# Remodelling a nanobody against an antibiotic biosynthesis monooxygenase

The target was an antibiotic biosynthesis monooxygenase from Hyphomicrobiales. Its site combined a β-strand with a neighbouring helical surface, and the binder was a 125-residue nanobody.

Target sequence: MPKFANVVTIEVAPGRRDQVVALLAAHKARLKSEPGTLQFEVLLPKDDDTKVLSFEMYRDAAAFEVHLNGASLAQLREETAGMVMKLHGVHCAVVD

Starting nanobody: QVQLVESGGGLVQAGGSLRLACIASGRTFSLNVMAWFRQAPGKEREFVAAINDSGSRTYYGESVKGRFTISRDNAKNTVYLQMNRLKPEDTAVYFCAASIWDDNLAFYPNVYAFWGQGTQVTVSS

Computed backbone of the complex, before any changes:
Amino acid sequence: MPKFANVVTIEVAPGRRDQVVALLAAHKARLKSEPGTLQFEVLLPKDDDTKVLSFEMYRDAAAFEVHLNGASLAQLREETAGMVMKLHGVHCAVVD
Amino acid sequence: QVQLVESGGGLVQAGGSLRLACIASGRTFSLNVMAWFRQAPGKEREFVAAINDSGSRTYYGESVKGRFTISRDNAKNTVYLQMNRLKPEDTAVYFCAASIWDDNLAFYPNVYAFWGQGTQVTVSS
């Protein structure tokens, strides 16, 4: 099965970027218990402090679905309530 | 913050129709998708239908495709679910939900941060 990548742009509420980053880091740590989640990186745009990005790689599309139904994502959504203005993900195939 | 209020539930005979409405208030401009889910007693929550912010894309659960139609009126911040040819298996509490996430994940309840209180739909034979 081809690997599945998701490149996420998160628009944060004013003054909340550091807190969202901390919650994403905790989420990343919890994802060690999701073996199909191969990589999760939290990225800060150098010239835009209104956004946080994540680069996410999954074994395949089924592993991404497991992540979407997972407890860690549910917890992150609850923890970041009111801190995130918009979230947009670009689903990608990986070029080998 | 977003609040969602459902209306239009009730008792209807099999083969009948109902129209549900969900009025969104608060910071609604950030919402990318609104959806209906349903839950029958003892069952898991089931995706019913979703619509993106412009109304250009709609999504349906397989069990309701062809019978239910989701639509929206952005001037009123309202999403509708027209339910036709209702069956006893459509009996459930219907929940409106909304997300700041993309509509390409509309089937997954975990992406919805805002939920209404639910409205009961009962279809009798």
């Amino acid at each position: 099965m081809p690997k599945f990548a998701n490149v996420v742009t998160i628009e944060v509420a004013p003054g909340r970027r550091d807190q969202v980053v901390a919650l994403l880091a905790a989420h990343k740590a919890r994802l060690k218990s999701e073996p199909g989640t191969l990589q999760f990186e939290v990225l800060l745009p150098k010239d835009d402090d209104t956004k946080v990005l994540s680069f996410e790689m999954y074994r395949d599309a089924a592993a991404f679905e497991v992540h979407l139904n997972g407890a860690s994502l549910a917890q992150l959504r609850e923890e970041t309530a009111g801190m995130v203005m918009k979230l947009h993900g670009v689903h990608c195939a990986v070029v080998d | 913050q977003v609040q969602l209020v459902e209306s239009g539930g009730g008792l209807v005979q099999a083969g009948g129709s109902l129209r549900l409405a969900c009025i969104a208030s608060g910071r609604t401009f950030s919402l990318n998708v609104m959806a209906w889910f349903r839950q029958a007693p003892g069952k898991e929550r089931e995706f019913v239908a979703a619509i993106n912010d412009s109304g250009s894309r709609t999504y349906y659960g397989e069990s309701v495709k062809g019978r239910f139609t989701i639509s929206r009126d952005n001037a009123k911040n309202t999403v509708y679910l027209q339910m036709n040819r209702l069956k006893p298996e459509d009996t459930a509490v219907y929940f409106c939900a909304a997300s700041i996430w993309d509509d390409n994940l509309a089937f997954y309840p975990n992406v919805y941060a805002f939920w209404g209180q639910g409205t009961q739909v009962t279809v009798s034979s």

Numbering is sequential along each chain, not an antibody scheme. Initially, the binder's CDR3 loop ran along the target's Met85 to Gly89 strand and reached helical residues including Leu68, Leu73 and Arg77, while CDR1 touched Met85.

All structures and binding outcomes here came from computed interfaces, not measurements. Each variant was built on the template, the best design so far, and compared with it. Replaced residues are always the binder's, and their contact partners the target's.

## 1. Positions 105 and 108

This variant had phenylalanine in place of Leu105 and serine in place of Tyr108, both in CDR3. Leu105 had rested against Phe64 and Leu68, and Tyr108 against Glu65 and Leu68.

The pair weakened predicted binding and gave no reliable pose. Enlarging one side chain while shrinking the other may have spoiled the fit around Leu68.

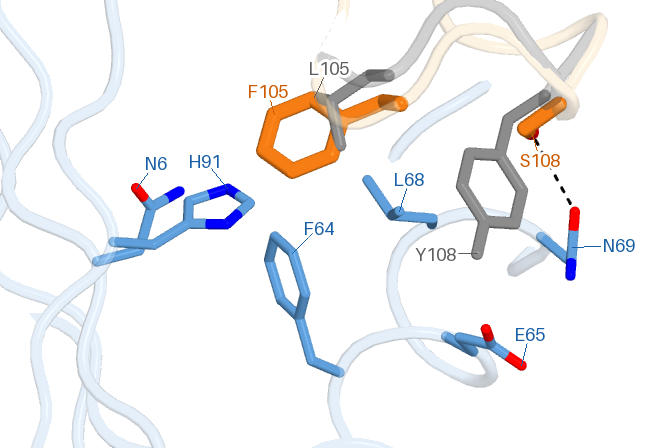
Phe105 and Ser108 appear near the target's Phe64, Glu65 and Leu68, with old side chains gray, new ones orange and target residues blue. Each close-up shows one of several predicted models, with close polar atoms joined by dashes; only those that persist from model to model count as bonds in the text.

## 2. Positions 29, 101 and 102

Methionine went in place of Phe29, asparagine in place of Trp101 and glutamate in place of Asp102. Phe29 had touched Met85, Trp101 had lain against Leu73 and Leu87, and Asp102 had hydrogen-bonded to His88 and the Gly89 backbone.

Predicted binding was reduced, with no dependable placement. Losing tryptophan's broad nonpolar surface was one plausible cause, though it was not isolated.

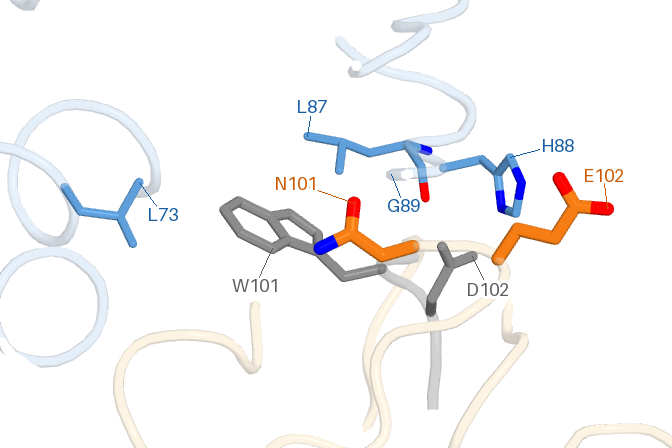
Asn101 and Glu102, overlaid on the earlier pose, appear with the target's Leu73, Leu87, His88 and Gly89.

## 3. Positions 30 and 102

Glutamine stood in place of Ser30 in CDR1, and asparagine in place of Asp102. Ser30 had grazed Met85 and Lys86, while Asp102 had engaged His88 and Gly89.

The pair appeared favorable to modelled binding and became the template. Gln30 hydrogen-bonded to the Val84 and Met85 backbone. Asn102 gave up the His88 hydrogen bond, kept the one to Gly89 and paired backbone to backbone with Leu87. Amides both donate and accept hydrogen bonds, which probably suited the exposed strand, although neither earned separate credit.

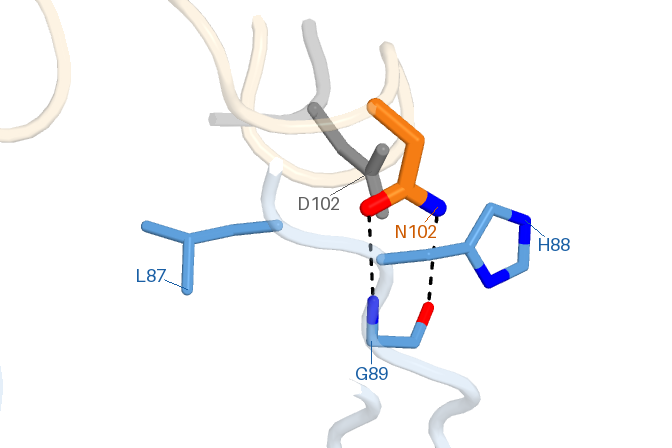
Asparagine in place of Asp102 appears beside the target's Leu87, His88 and Gly89.

## 4. Position 29

Methionine in place of Phe29, which had leaned on Met85, was tried alone.

The predicted result was a loss. Met29 contacted Gly82 instead, and Gln30 lost its hydrogen bond to Met85. The rigid ring may have held CDR1 in position better than a flexible chain could.

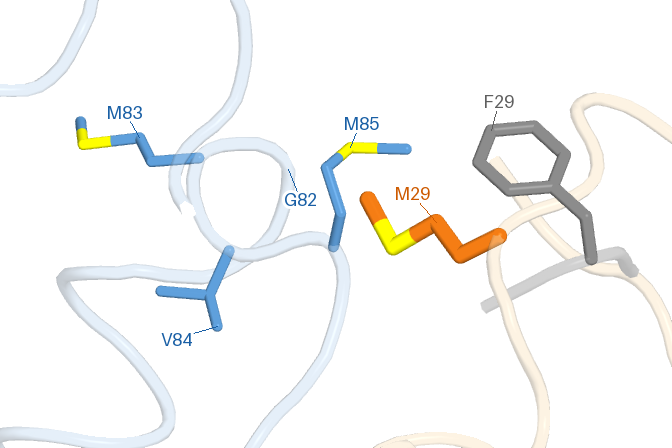
Methionine in place of Phe29 appears near the target's Gly82 to Met85, with the old binder overlaid on the new pose.

## 5. Position 111

Tyrosine went in place of Val111, a CDR3 residue that had only brushed Arg77.

Predicted binding was far weaker than the template's, and no credible pose emerged. So marginal a contact did not explain this; perhaps the larger ring disturbed the loop's shape.

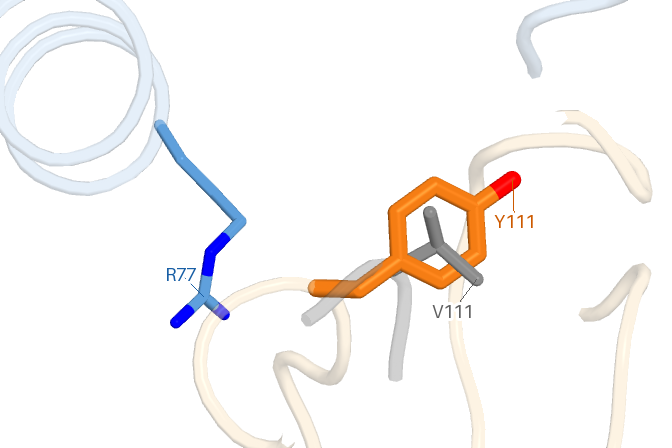
Tyrosine in place of Val111 appears with the target's Arg77.

## 6. Position 113

This variant carried aspartate in place of Ala113, a CDR3 residue with no consistent target contact in the template.

The complex was predicted to bind much less tightly and had no reliable pose. The positive Arg77 was nearby, but this template may not have positioned the acid to pair with it.

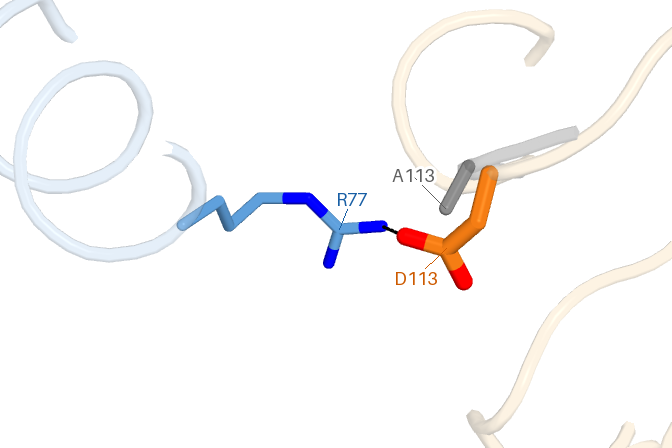
Aspartate in place of Ala113 appears with the target's Arg77.

## 7. Positions 30, 102 and 113

Serine in place of Gln30 and aspartate in place of Asn102 accompanied aspartate in place of Ala113. Gln30 had bonded to the Val84 and Met85 backbone, Asn102 to that of Leu87 and Gly89, and Ala113 to nothing steadily.

Together they greatly weakened predicted binding, leaving the placement uncertain. Asp113 alone had already done as much, so this said little about the reversions.

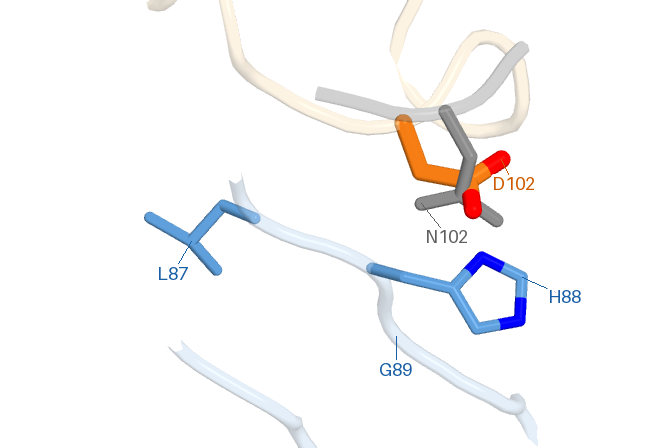
Aspartate in place of Asn102 appears beside the target's Leu87, His88 and Gly89.

## 8. Positions 53, 104 and 108

Glutamate went in place of Asp53 in CDR2, isoleucine in place of Asn104 and arginine in place of Tyr108. Asp53 had lacked a steady partner, Asn104 had contacted Gly89 and His91, and Tyr108 had engaged Glu65 and Leu68.

Predicted binding improved, and all three replacements entered the template. The pose shifted: Glu53 formed a salt bridge with Lys86 and a hydrogen bond with His88, while the binder's Asn32 bonded to His88 and the Leu87 backbone. Ile104 only skimmed Leu68 and Arg77, and Arg108 Asn69. Glutamate's extra reach was a plausible explanation, but it was not tested alone.

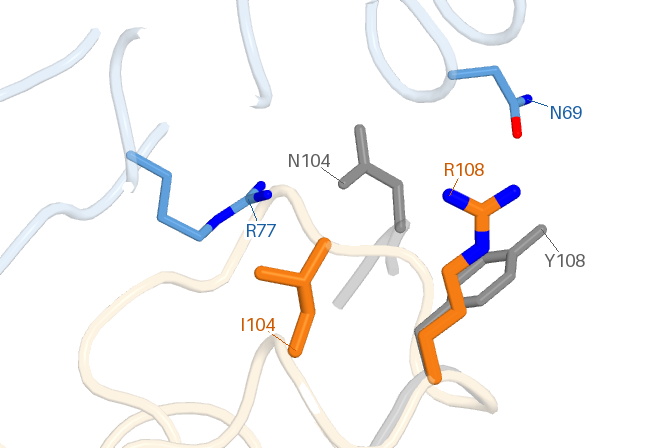
Ile104 and Arg108 appear near the target's Asn69 and Arg77, with the old binder overlaid on the new pose.

## 9. Positions 30 and 53

Serine returned in place of Gln30, and aspartate in place of Glu53. Gln30 had held Met85, and Glu53 had bonded to Lys86 and His88.

The pair appeared strongly unfavorable to modelled binding. Ser30 merely grazed Met85 and Lys86, while Asp53 lost the salt bridge and scarcely reached His88. Since the charge was unchanged, side-chain length probably mattered at one or both positions.

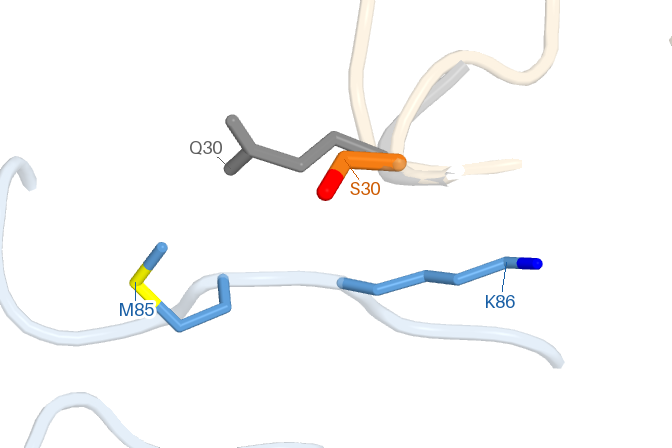
Serine in place of Gln30 appears beside the target's Met85 and Lys86.

## 10. Positions 53 and 102

Aspartate stood in place of both Glu53, the partner of Lys86 and His88, and Asn102, which had lain along Leu87 to Gly89.

The prediction was a large loss, without a trustworthy pose. The shorter acid may have missed Lys86, and Asp102 lacked asparagine's side-chain hydrogen-bond donor; either could have contributed.

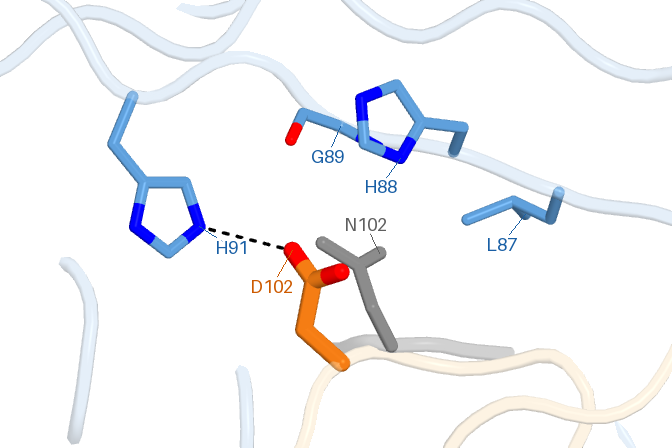
Aspartate in place of Asn102 appears with the target's Leu87, His88, Gly89 and His91.

## 11. Positions 102 and 108

Tyrosine went in place of Asn102 and methionine in place of Arg108. Asn102 had bonded to the Leu87 and Gly89 backbone, whereas Arg108 had only brushed Asn69.

Predicted binding was far weaker than the template's, with the pose unresolved. A bulky ring may have crowded the strand, though Met108 could not be excluded as the cause.

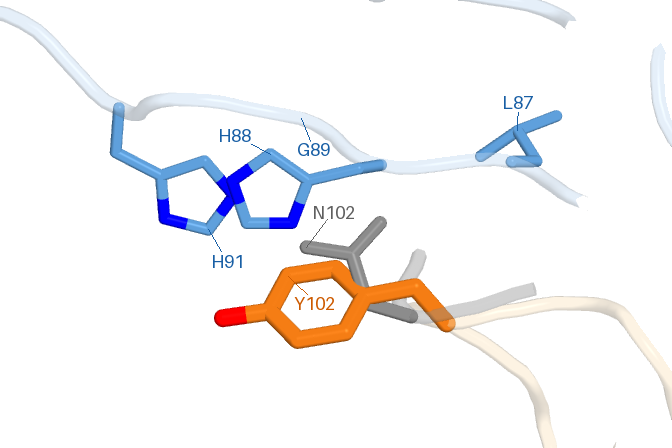
Tyrosine in place of Asn102 appears with the target's Leu87, His88, Gly89 and His91.

## 12. Positions 32, 100 and 102

This variant had tyrosine in place of Asn32, valine in place of Ile100 and aspartate in place of Asn102. All three old residues had hydrogen-bonded to the Leu87 backbone; Asn32 had also engaged His88, Ile100 Val84, and Asn102 His88 and Gly89.

The complex was predicted to bind much less tightly and lacked a dependable pose. Altering size and charge so close to the strand probably disrupted the pairing.

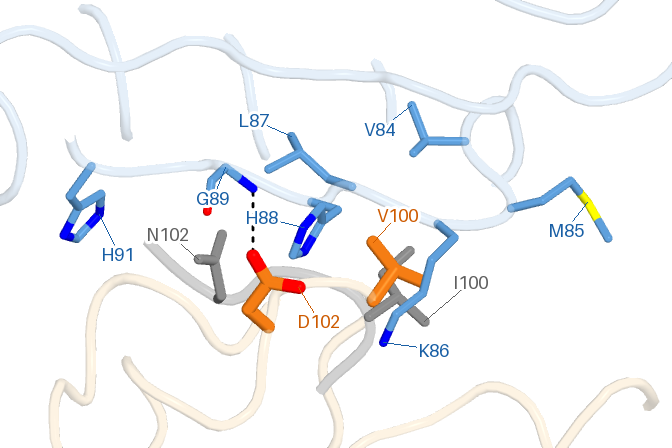
Val100 and Asp102 appear along the target's Val84 to Gly89.

## 13. Positions 32, 103 and 105

Aspartate went in place of Asn32, leucine in place of Asp103 and phenylalanine in place of Leu105. Asn32 had bonded to Leu87 and His88, Asp103 to Asn6 and His91, and Leu105 had touched Asn69.

These sharply weakened predicted binding and gave no reliable placement. Leucine's side chain could not reproduce Asp103's hydrogen bonds, one of several possible causes.

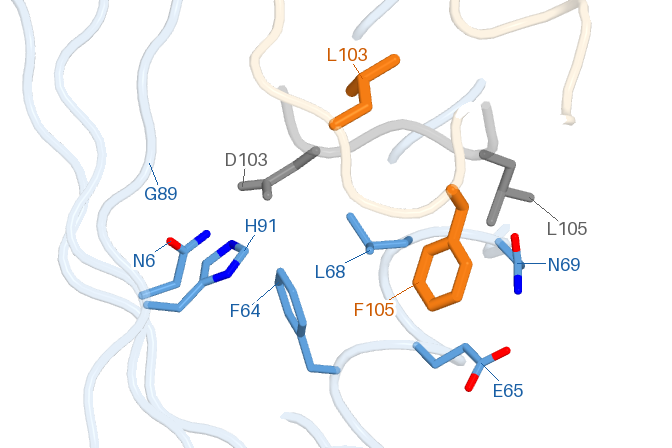
Leu103 and Phe105 appear near the target's Asn6, Phe64, Asn69 and His91.

## 14. Positions 27 and 105

Lysine stood in place of Arg27 in CDR1, and valine in place of Leu105. Arg27 had rested on Met85, and Leu105 on Asn69.

Predicted binding was greatly reduced, with no credible pose. Both replacements trimmed packing surface, but the contacts did not account for so large an effect.

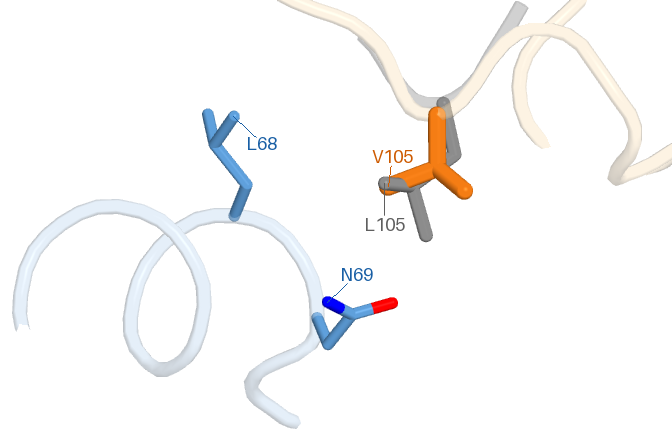
Valine in place of Leu105 appears near the target's Leu68 and Asn69.

## 15. Position 113

Aspartate in place of Ala113 was tried on the current template, where the alanine still had no steady partner.

It appeared strongly favorable to modelled binding and was carried forward. Asp113 formed a salt bridge with Arg77, which also gained a hydrogen bond to the binder's Val111 backbone. The same replacement had lost heavily in variant 6, so the pose shift in variant 8 probably enabled this charge pairing.

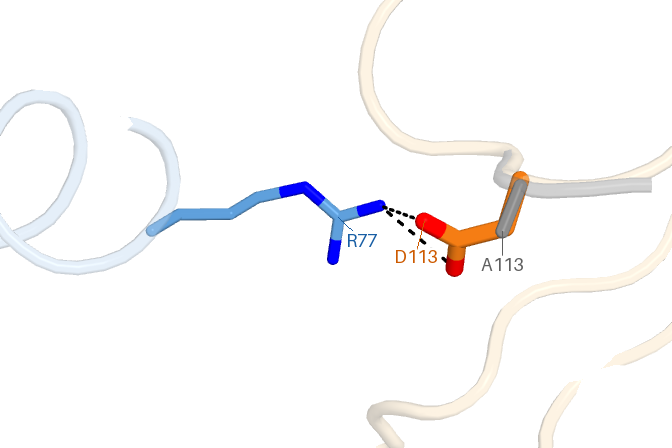
Aspartate in place of Ala113 appears beside the target's Arg77.

## 16. Positions 99 and 110

Glutamate went in place of Ser99 and tryptophan in place of Asn110, both in CDR3. Ser99 had hydrogen-bonded to Arg77, which Asn110 had lightly touched.

The prediction was a large loss, with no trustworthy pose. Both larger side chains may have crowded Arg77, despite glutamate's complementary charge.

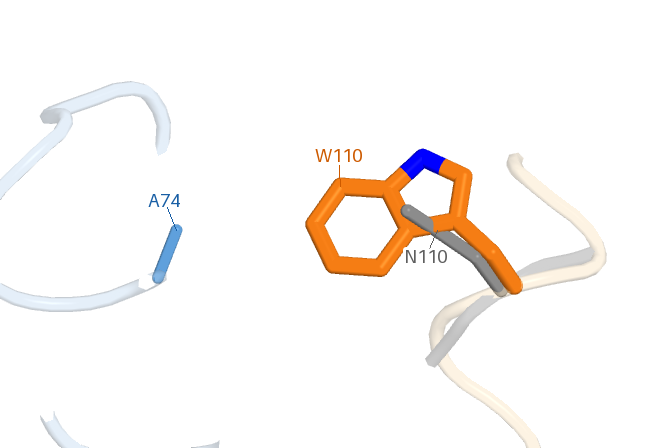
Tryptophan in place of Asn110, overlaid on the earlier pose, appears with the target's Ala74.

## What the target wants from a binder

The best design was variant 15, carrying Gln30, Glu53, Asn102, Ile104, Arg108 and Asp113. It had a confidently modelled interface and far better predicted binding than the starting nanobody.

Final nanobody: QVQLVESGGGLVQAGGSLRLACIASGRTFQLNVMAWFRQAPGKEREFVAAINESGSRTYYGESVKGRFTISRDNAKNTVYLQMNRLKPEDTAVYFCAASIWNDILAFRPNVYDFWGQGTQVTVSS

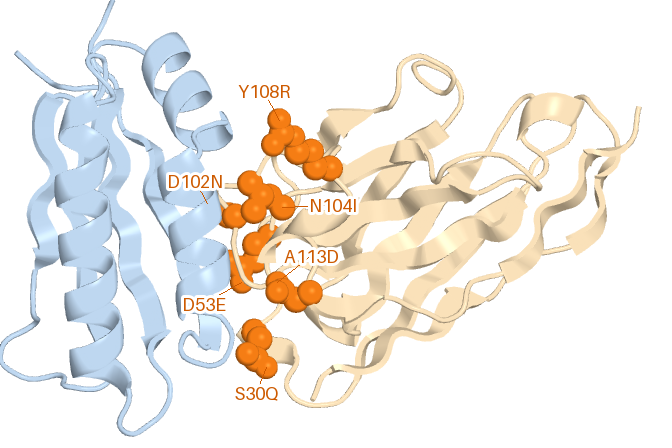
The final complex shows the target in pale blue, the binder in pale orange and side chains changed from the start as orange spheres.

The predictions favored a close fit along the target's strand: amides at binder positions 30, 32 and 102, backbone pairing of Ile100 and Asn102 with Leu87, and an aromatic ring at 29 against Met85. Trp101 covered Leu73 and Leu87, Leu105 met Leu68 and Asn69, and Asp103 bonded to Asn6 and His91, although none was tested alone.

They also favored well-placed acids: glutamate at binder position 53 for Lys86, and aspartate at 113 for Arg77, the latter only after the pose had shifted. They disfavored methionine at 29 and tyrosine at 111 and, less certainly because the replacements came in groups, shorter side chains at 30 and 53, acid or bulk at 32 and 102, and larger residues at 99 and 110.